# Designing a minibinder for a YbjN domain protein

A phenylalanine sits in a loop at the edge of the binding site, beside strands that mix aromatic, aliphatic and charged side chains. The target is a YbjN domain-containing protein from Paracoccaceae, and the binder is a helical miniprotein of 84 residues.

Target sequence: MPAGHTAAETLDAGDPGVVAAVMQGNGYRAELAYEADGQAYIGSATQGLNFEVDFYFCTGGRDCKLMAFLASFTLDEDVPVAMADTWNQEHIFGRAFLGQEPDRIYIDHVVLTEGGLTRENLAYVLSSWNNVIVEFADAIGYR

Starting binder: MDDDSDDEDYEIAARKIQQIIIEALEDVYKVIDDEDKVLEVLKEALDQLKPILDGLSASQLAKMLPGMQDFINLYKIAKFDERQ

Predicted starting complex, target first:
């Protein structure tokens, strides 16, 4: 029944408030905040692991073109130089990388938001992120 | 020639962005041990980048992202770590 069928609603995923509401509706703590310069981010956690969703290339704190899920882990010893490469070779979701601190490793996932996402797509991204950061924490020996 | 002008405008923007990023990364490594100064350098560079990036279409921005990866990575972790 094409005339009576409505396609799944596309959310404005470039609006941090919309993303925060979807996260909350899926059971995540989603604390939307703004920097003094207007950069939006959402503070969250899953399974005792803190993460953020950061928004980039925005206009007035909205119409953001990119969001990035990001978590960091501080280890008891310096991160082995091959740790991120090993993870990345074995996984298709969650990019691992090192920063300047020798005992810290990061994992992220970037979503381009142009054109919007369905609520179900965003929920699937969230579920995938939840699984991968827990698996990553285990793989790197984080307690 | 709007189409040709769009390609030339993109090339000009890309060179400006690349220069700003190269200089910012060089400045970051000069102050790498001082997190507050690193963030200051990154914020100043982002201020210079913003008007150029605002002029790009979504597809042009997507083409520019690989050349910006090091800058974006440093900015993301600096902001994340500041909030922790």
């Amino acid at each position: 029944m094409p005339a009576g069928h409505t396609a799944a609603e596309t959310l404005d995923a470039g609006d941090p408030g919309v993303v925060a509401a979807v996260m909350q509706g899926n059971g995540y703590r989603a604390e939307l905040a703004y920097e003094a310069d207007g950069q939006a981010y959402i503070g969250s956690a899953t399974q005792g692991l803190n993460f953020e969703v950061d928004f980039y290339f925005c206009t007035g704190g909205r119409d953001c073109k990119l969001m990035a899920f990001l978590a960091s882990f501080t280890l008891d010893e310096d991160v082995p130089v091959a740790m991120a490469d090993t993870w990345n070779q074995e996984h298709i979701f969650g990019r691992a990388f090192l920063g300047q601190e020798p005992d810290r490793i990061y994992i992220d996932h970037v979503v381009l938001t142009e054109g919007g996402l369905t609520r179900e797509n965003l929920a699937y991204v969230l579920s995938s992120w939840n699984n991968v950061i827990v698996e990553f924490a285990d793989a790197i020996g984080y307690r | 020639m709007d189409d040709d002008s769009d390609d030339e405008d993109y090339e000009i923007a890309a060179r400006k962005i690349q220069q700003i990023i190269i200089e910012a990364l060089e400045d970051v490594y000069k102050v790498i041990d001082d997190e507050d100064k690193v963030l200051e350098v990154l914020k100043e560079a982002l201020d210079q980048l913003k008007p150029i990036l605002d002029g790009l279409s979504a597809s042009q921005l997507a083409k520019m992202l690989p050349g910006m990866q090091d800058f974006i990575n440093l900015y993301k972790i600096a902001k994340f770590d500041e909030r922790q």

Every structure here is predicted, and every verdict on binding is computed from those structures rather than measured. All mutations are in the binder, and the starting design is the first running best.

## Trial 1: K50F and K76N

Does the K50F/K76N variant show enhanced predicted affinity over the running best? No, diminished. Binder Lys50 only grazes target Cys58, while Lys76 lies against target Tyr56 and pairs with Asp108. The variant has no reliable placement on the target. Asparagine may be too short at position 76, but either mutation could be responsible.

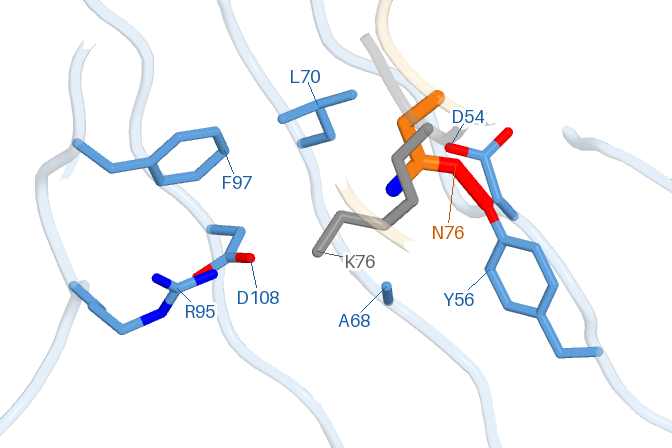
K76N near target Tyr56, Arg95 and Asp108, with the old side chain in grey, the new in orange and target residues in blue. Throughout, dashed lines are the polar contacts of just the one model drawn; the text follows the consensus of the predictions, so the two can differ.

## Trial 2: N73Q

What happens to predicted binding with N73Q? It goes up. In helix 3, Asn73 hydrogen-bonds to target Arg95. Glutamine keeps that bond and also rests against target Phe97, probably thanks to its extra methylene. N73Q joins the running best.

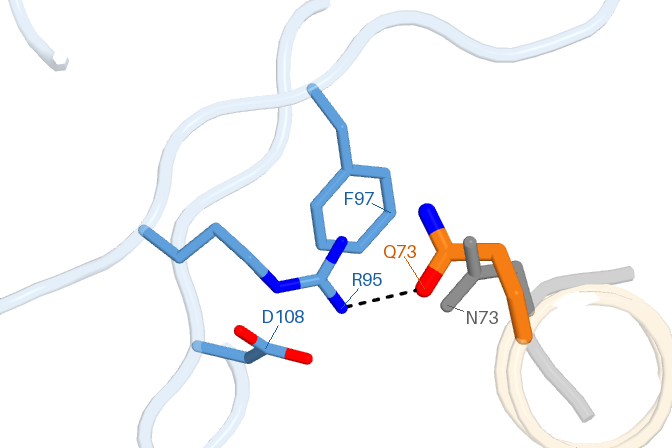
N73Q with target Arg95, Phe97 and Asp108.

## Trial 3: D54E and R83K

Would you expect D54E with R83K to destabilise the complex? Yes, the predicted loss is large. Binder Asp54 pairs with target Lys65, and Arg83 forms salt bridges with the target's Glu35, Glu52 and Asp54. Both charges are conserved, yet the variant cannot be placed confidently. Lysine may span that acidic cluster less well than arginine, though D54E could contribute.

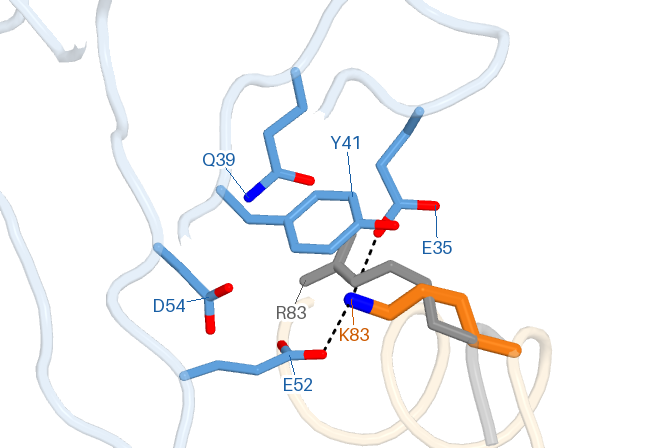
R83K with target Glu35, Glu52 and Asp54.

## Trial 4: I77V

Is I77V predicted to enhance affinity over the running best? No, it is comparable. Valine touches target Phe97 and Tyr106 just as isoleucine does, so the extra carbon seems dispensable. Ile77 stays.

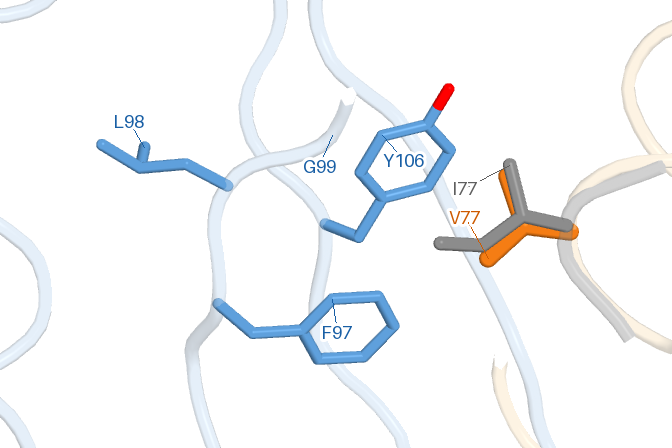
I77V with target Phe97 and Tyr106.

## Trial 5: R83F

What happens to binding in the R83F variant? It is predicted to fall. Arg83 lies against target Tyr41 as well as bridging the acidic cluster. Phenylalanine could suit a tyrosine but offers carboxylates no charge, which probably explains why no dependable pose emerges.

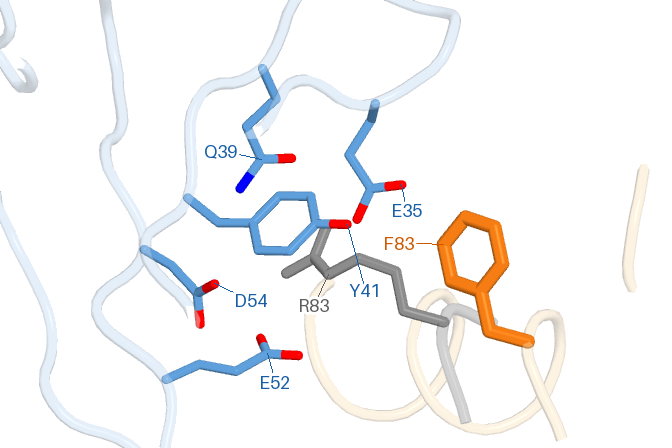
R83F with target Glu35, Tyr41, Glu52 and Asp54.

## Trial 6: K50G and L65K

Would you expect K50G with L65K to destabilise the complex? Yes, the modelled complex is less stable. In the running best, binder Lys50 touches target Cys58 and Leu65 touches target Leu112. Neither replacement holds a lasting contact. Glycine has no side chain and can loosen a helix, while lysine brings charge to a nonpolar spot, so both may contribute.

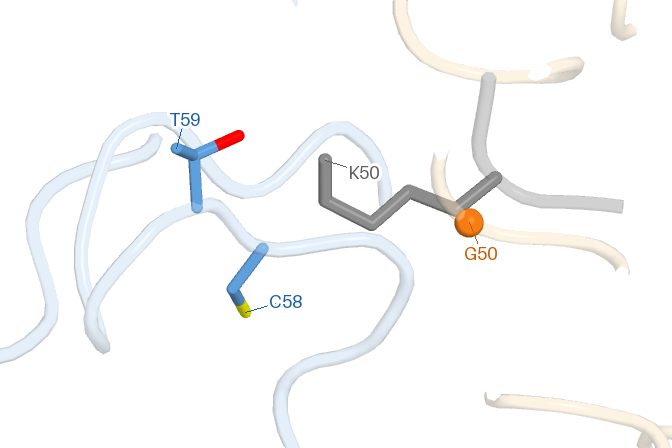
K50G with target Cys58 and Thr59.

## Trial 7: K50Q and R83Q

Does K50Q with R83Q enhance predicted affinity? No, it is greatly diminished. Glutamines replace the lysine on target Cys58 and the arginine at the acidic cluster, leaving the binder's placement uncertain. Neutral Gln83 cannot form salt bridges, a plausible cause given R83F, although K50Q may add to the loss.

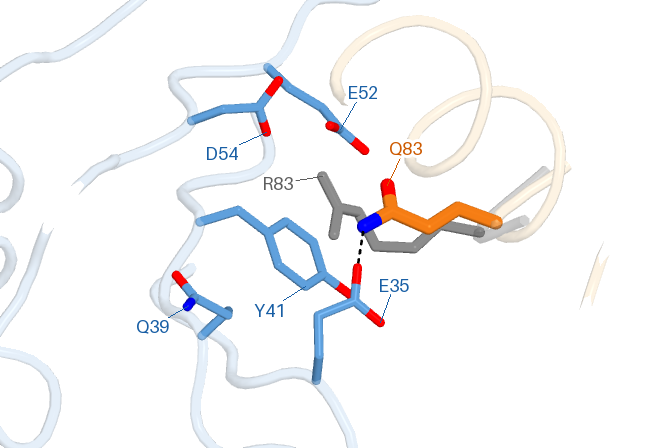
R83Q with target Glu35, Glu52 and Asp54.

## Trial 8: L53A and D81E

What happens to predicted binding with L53A and D81E? It goes down. Ala53 still touches target Phe57, and Glu81 keeps the aspartate's salt bridge to target Arg104 and hydrogen bond to Tyr106. Elsewhere, binder Ile72 leaves Phe57 and Phe80 leaves target Ala71. Thinner hydrophobic packing may be the cost, but neither mutation is tested alone.

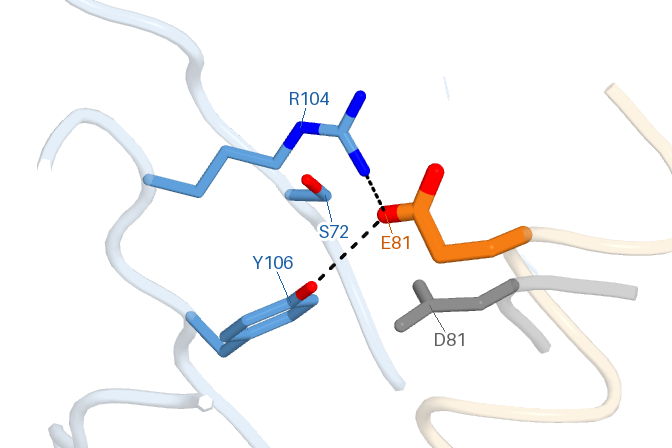
D81E with target Arg104 and Tyr106.

## Trial 9: L49I and F80D

Would you expect L49I with F80D to destabilise the complex? No, it is predicted to be stabilised. Leu49 has no consistent partner, whereas Ile49 reaches target Phe57, as does neighbouring binder Lys50.

Phe80 lies over target Glu52, Leu70, Ala71 and Ser72. Asp80 gives these up and takes over from binder Asp81, pairing with target Arg104 and hydrogen-bonding to Tyr106. The gain could come from this shifted pairing, fuller packing on Phe57, or both. Both mutations are carried forward.

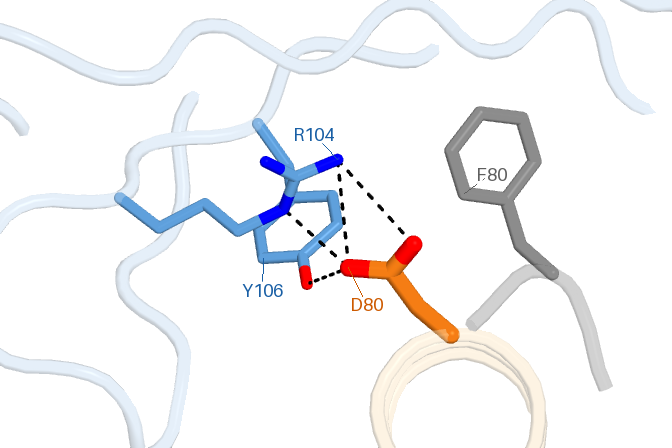
F80D with target Arg104 and Tyr106, the old binder laid onto the new pose.

## Trial 10: M68L

Does the M68L variant show enhanced predicted affinity? Yes, enhanced. Both side chains sit against target Phe57, so that contact alone does not explain the gain. Less flexible leucine may settle the helices better: binder Lys43 now reaches target Asp37 and Gln39, and Lys50 rests on target Asp63. M68L is kept.

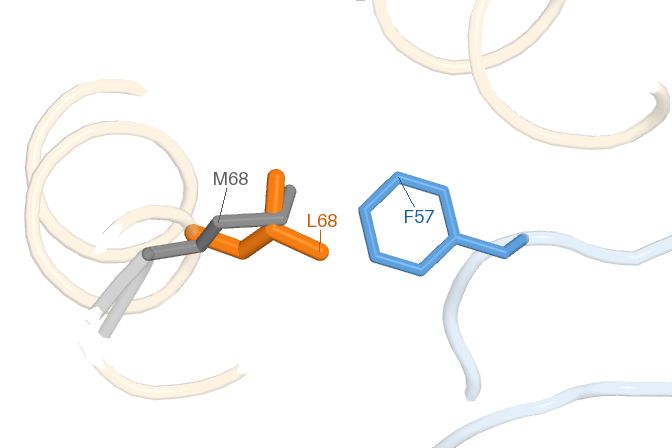
M68L with target Phe57.

## Trial 11: L53M and Q69E

What happens to predicted binding with L53M and Q69E? It drops sharply. Met53 preserves leucine's contacts with target Phe57 and Lys65. Gln69 brushes target Arg95 and Val110; Glu69 forms a salt bridge with Arg95 but also comes close to target Asp108. That repulsion may outweigh the new pairing, though L53M could share the blame. Binder Lys43 also loses its hold on target Asp37 and Gln39.

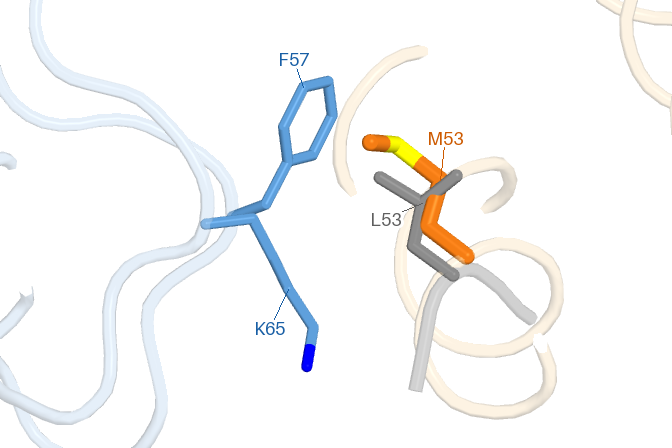
L53M with target Phe57 and Lys65.

## Trial 12: Q73M

Would you expect Q73M to destabilise the complex? Yes, it is predicted to. Methionine keeps the contact with target Phe97 but loses the hydrogen bond to Arg95. Together with N73Q, this suggests that position 73 needs both reach and a polar tip.

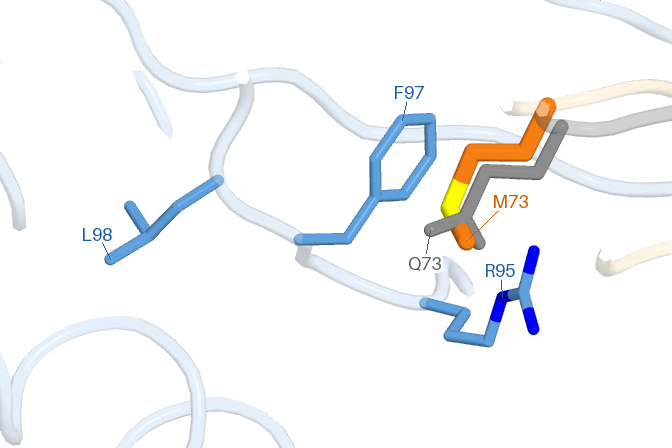
Q73M with target Arg95 and Phe97.

## Trial 13: K43E and L53V

Is K43E with L53V predicted to enhance affinity? No, it diminishes it. Lys43, in helix 2, hydrogen-bonds to the backbone of target Asp37; glutamate loses that bond and puts like charges together. Val53 still meets target Phe57 and Lys65, but binder Lys50 loses its salt bridge to target Asp63. The charge reversal is a plausible cause, though the smaller valine may matter too.

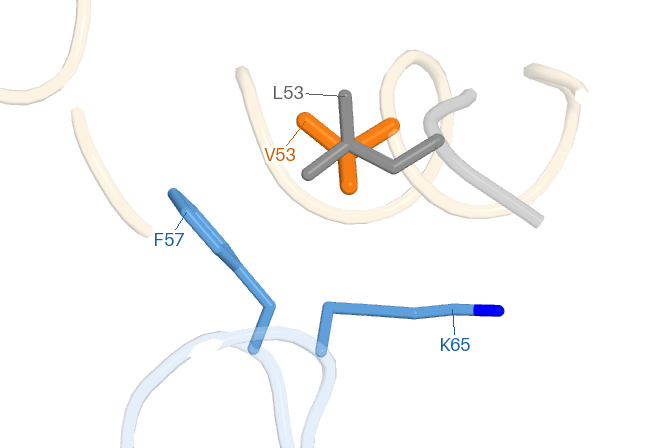
L53V with target Phe57 and Lys65.

## Trial 14: K50R and L68Q

What happens to predicted binding with K50R and L68Q? It falls steeply. Arg50 keeps much of lysine's network with the target's Phe57, Cys58, Thr59 and Asp63, but brings its charge near target Lys65, which loses its salt bridge to binder Asp54. Polar Gln68 gives up leucine's contact with Phe57. Either the repulsion or the lost packing could explain the result.

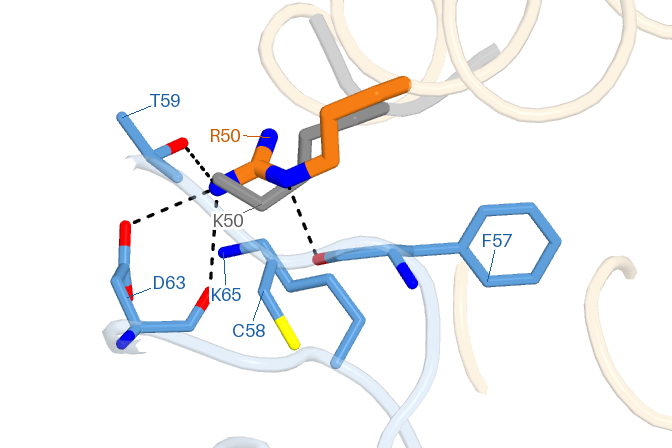
K50R with target Phe57, Asp63 and Lys65.

## Trial 15: K50H and K76F

Would you expect K50H with K76F to destabilise the complex? No, the modelled complex is more stable. His50 gives up lysine's bonds to target Thr59 and Asp63, but stays against Phe57 and Cys58 and hydrogen-bonds to the Phe57 backbone.

Lys76 pairs with target Asp108 while sitting uncomfortably near Arg95. Phe76 instead lies on target Glu52, Leu70 and Tyr106, partly where binder Phe80 once sat, and binder Gln69 now hydrogen-bonds to Asp108. Packing without charge conflict may suit this surface, although the two mutations cannot be credited separately. Both enter the running best.

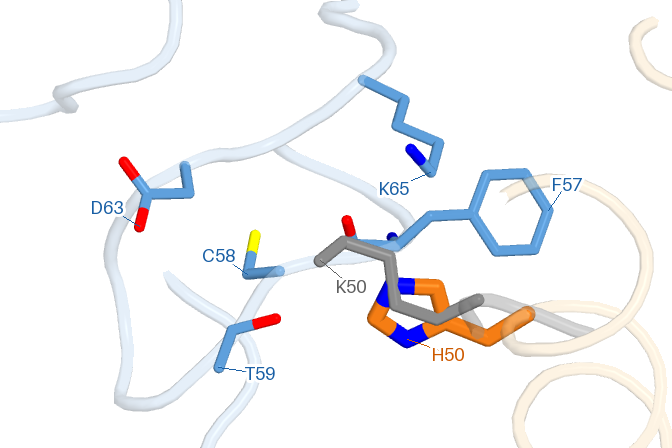
K50H with target Phe57, Cys58 and Asp63.

## Trial 16: Q69A

Does the Q69A variant show enhanced predicted affinity? No, it is much diminished. Alanine still touches target Val110, and its backbone hydrogen-bonds to Arg95, but the bond to Asp108 is gone. Binder Gln73, Tyr75 and Phe76 also lose contacts, suggesting that Gln69 helps seat helix 3. Its neutral amide can donate a hydrogen bond to Asp108, which neither alanine nor a charged glutamate side chain can do.

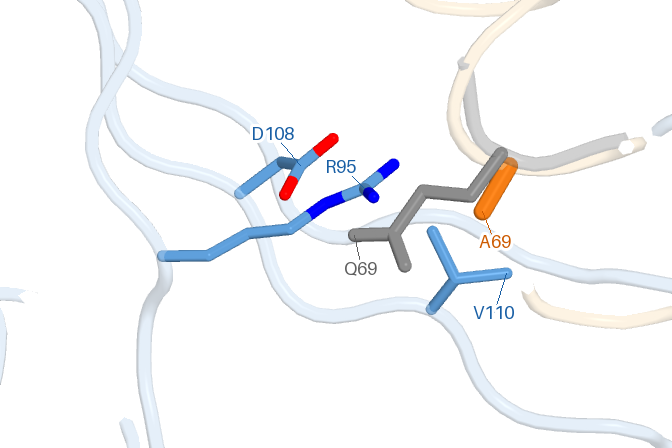
Q69A with target Arg95, Asp108 and Val110.

## Trial 17: I77V

What happens to predicted binding with I77V in the current running best? It stays about the same. Valine matches isoleucine's contacts with target Phe97, Gly99 and Tyr106, and binder Lys79 loses a salt bridge to target Glu52 at no evident cost. Ile77 is retained.

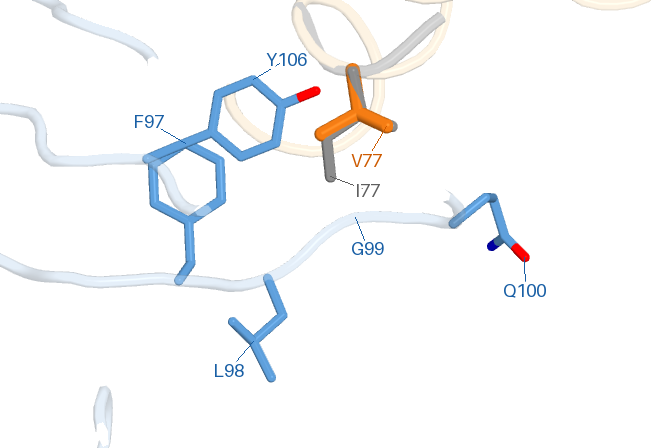
I77V with target Phe97, Gly99 and Tyr106.

## What this target wants from a binder

The overall best design comes from trial 15 and carries L49I, K50H, M68L, N73Q, K76F and F80D. It is predicted to bind far better than the starting design, with a confidently modelled interface.

Final binder: MDDDSDDEDYEIAARKIQQIIIEALEDVYKVIDDEDKVLEVLKEALDQIHPILDGLSASQLAKMLPGLQDFIQLYFIAKDDERQ

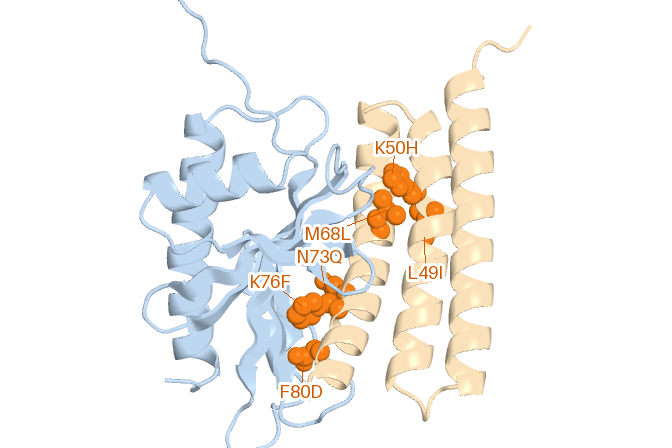
The final complex, with the target in pale blue, the binder in pale orange and side chains that differ from the start as orange spheres.

Around target Phe57, the predictions favour largely hydrophobic packing from binder Leu46, Ile49, His50 and Leu53, with binder Asp54 pairing with target Lys65. Leucines at binder positions 61, 65 and 68 cover the target's Leu112, Val110 and Leu66.

Across the strands, they favour glutamines at binder positions 69 and 73, long and neutral enough to work between target Arg95 and Asp108. An aromatic ring fits at 76, and either isoleucine or valine serves at 77. At the binder's C-terminal end they favour complementary charge: Asp80 for target Arg104, and Lys79 and Arg83 for the acidic cluster around target Glu35 and Glu52.

The clearest things to avoid, judging by single mutations, are removing the amide at 69 or 73 and putting a hydrophobic ring in place of Arg83. Paired mutations also caution against other replacements for Arg83, acids at 43 or 69, polar side chains at 65 or 68, and smaller ones at 53.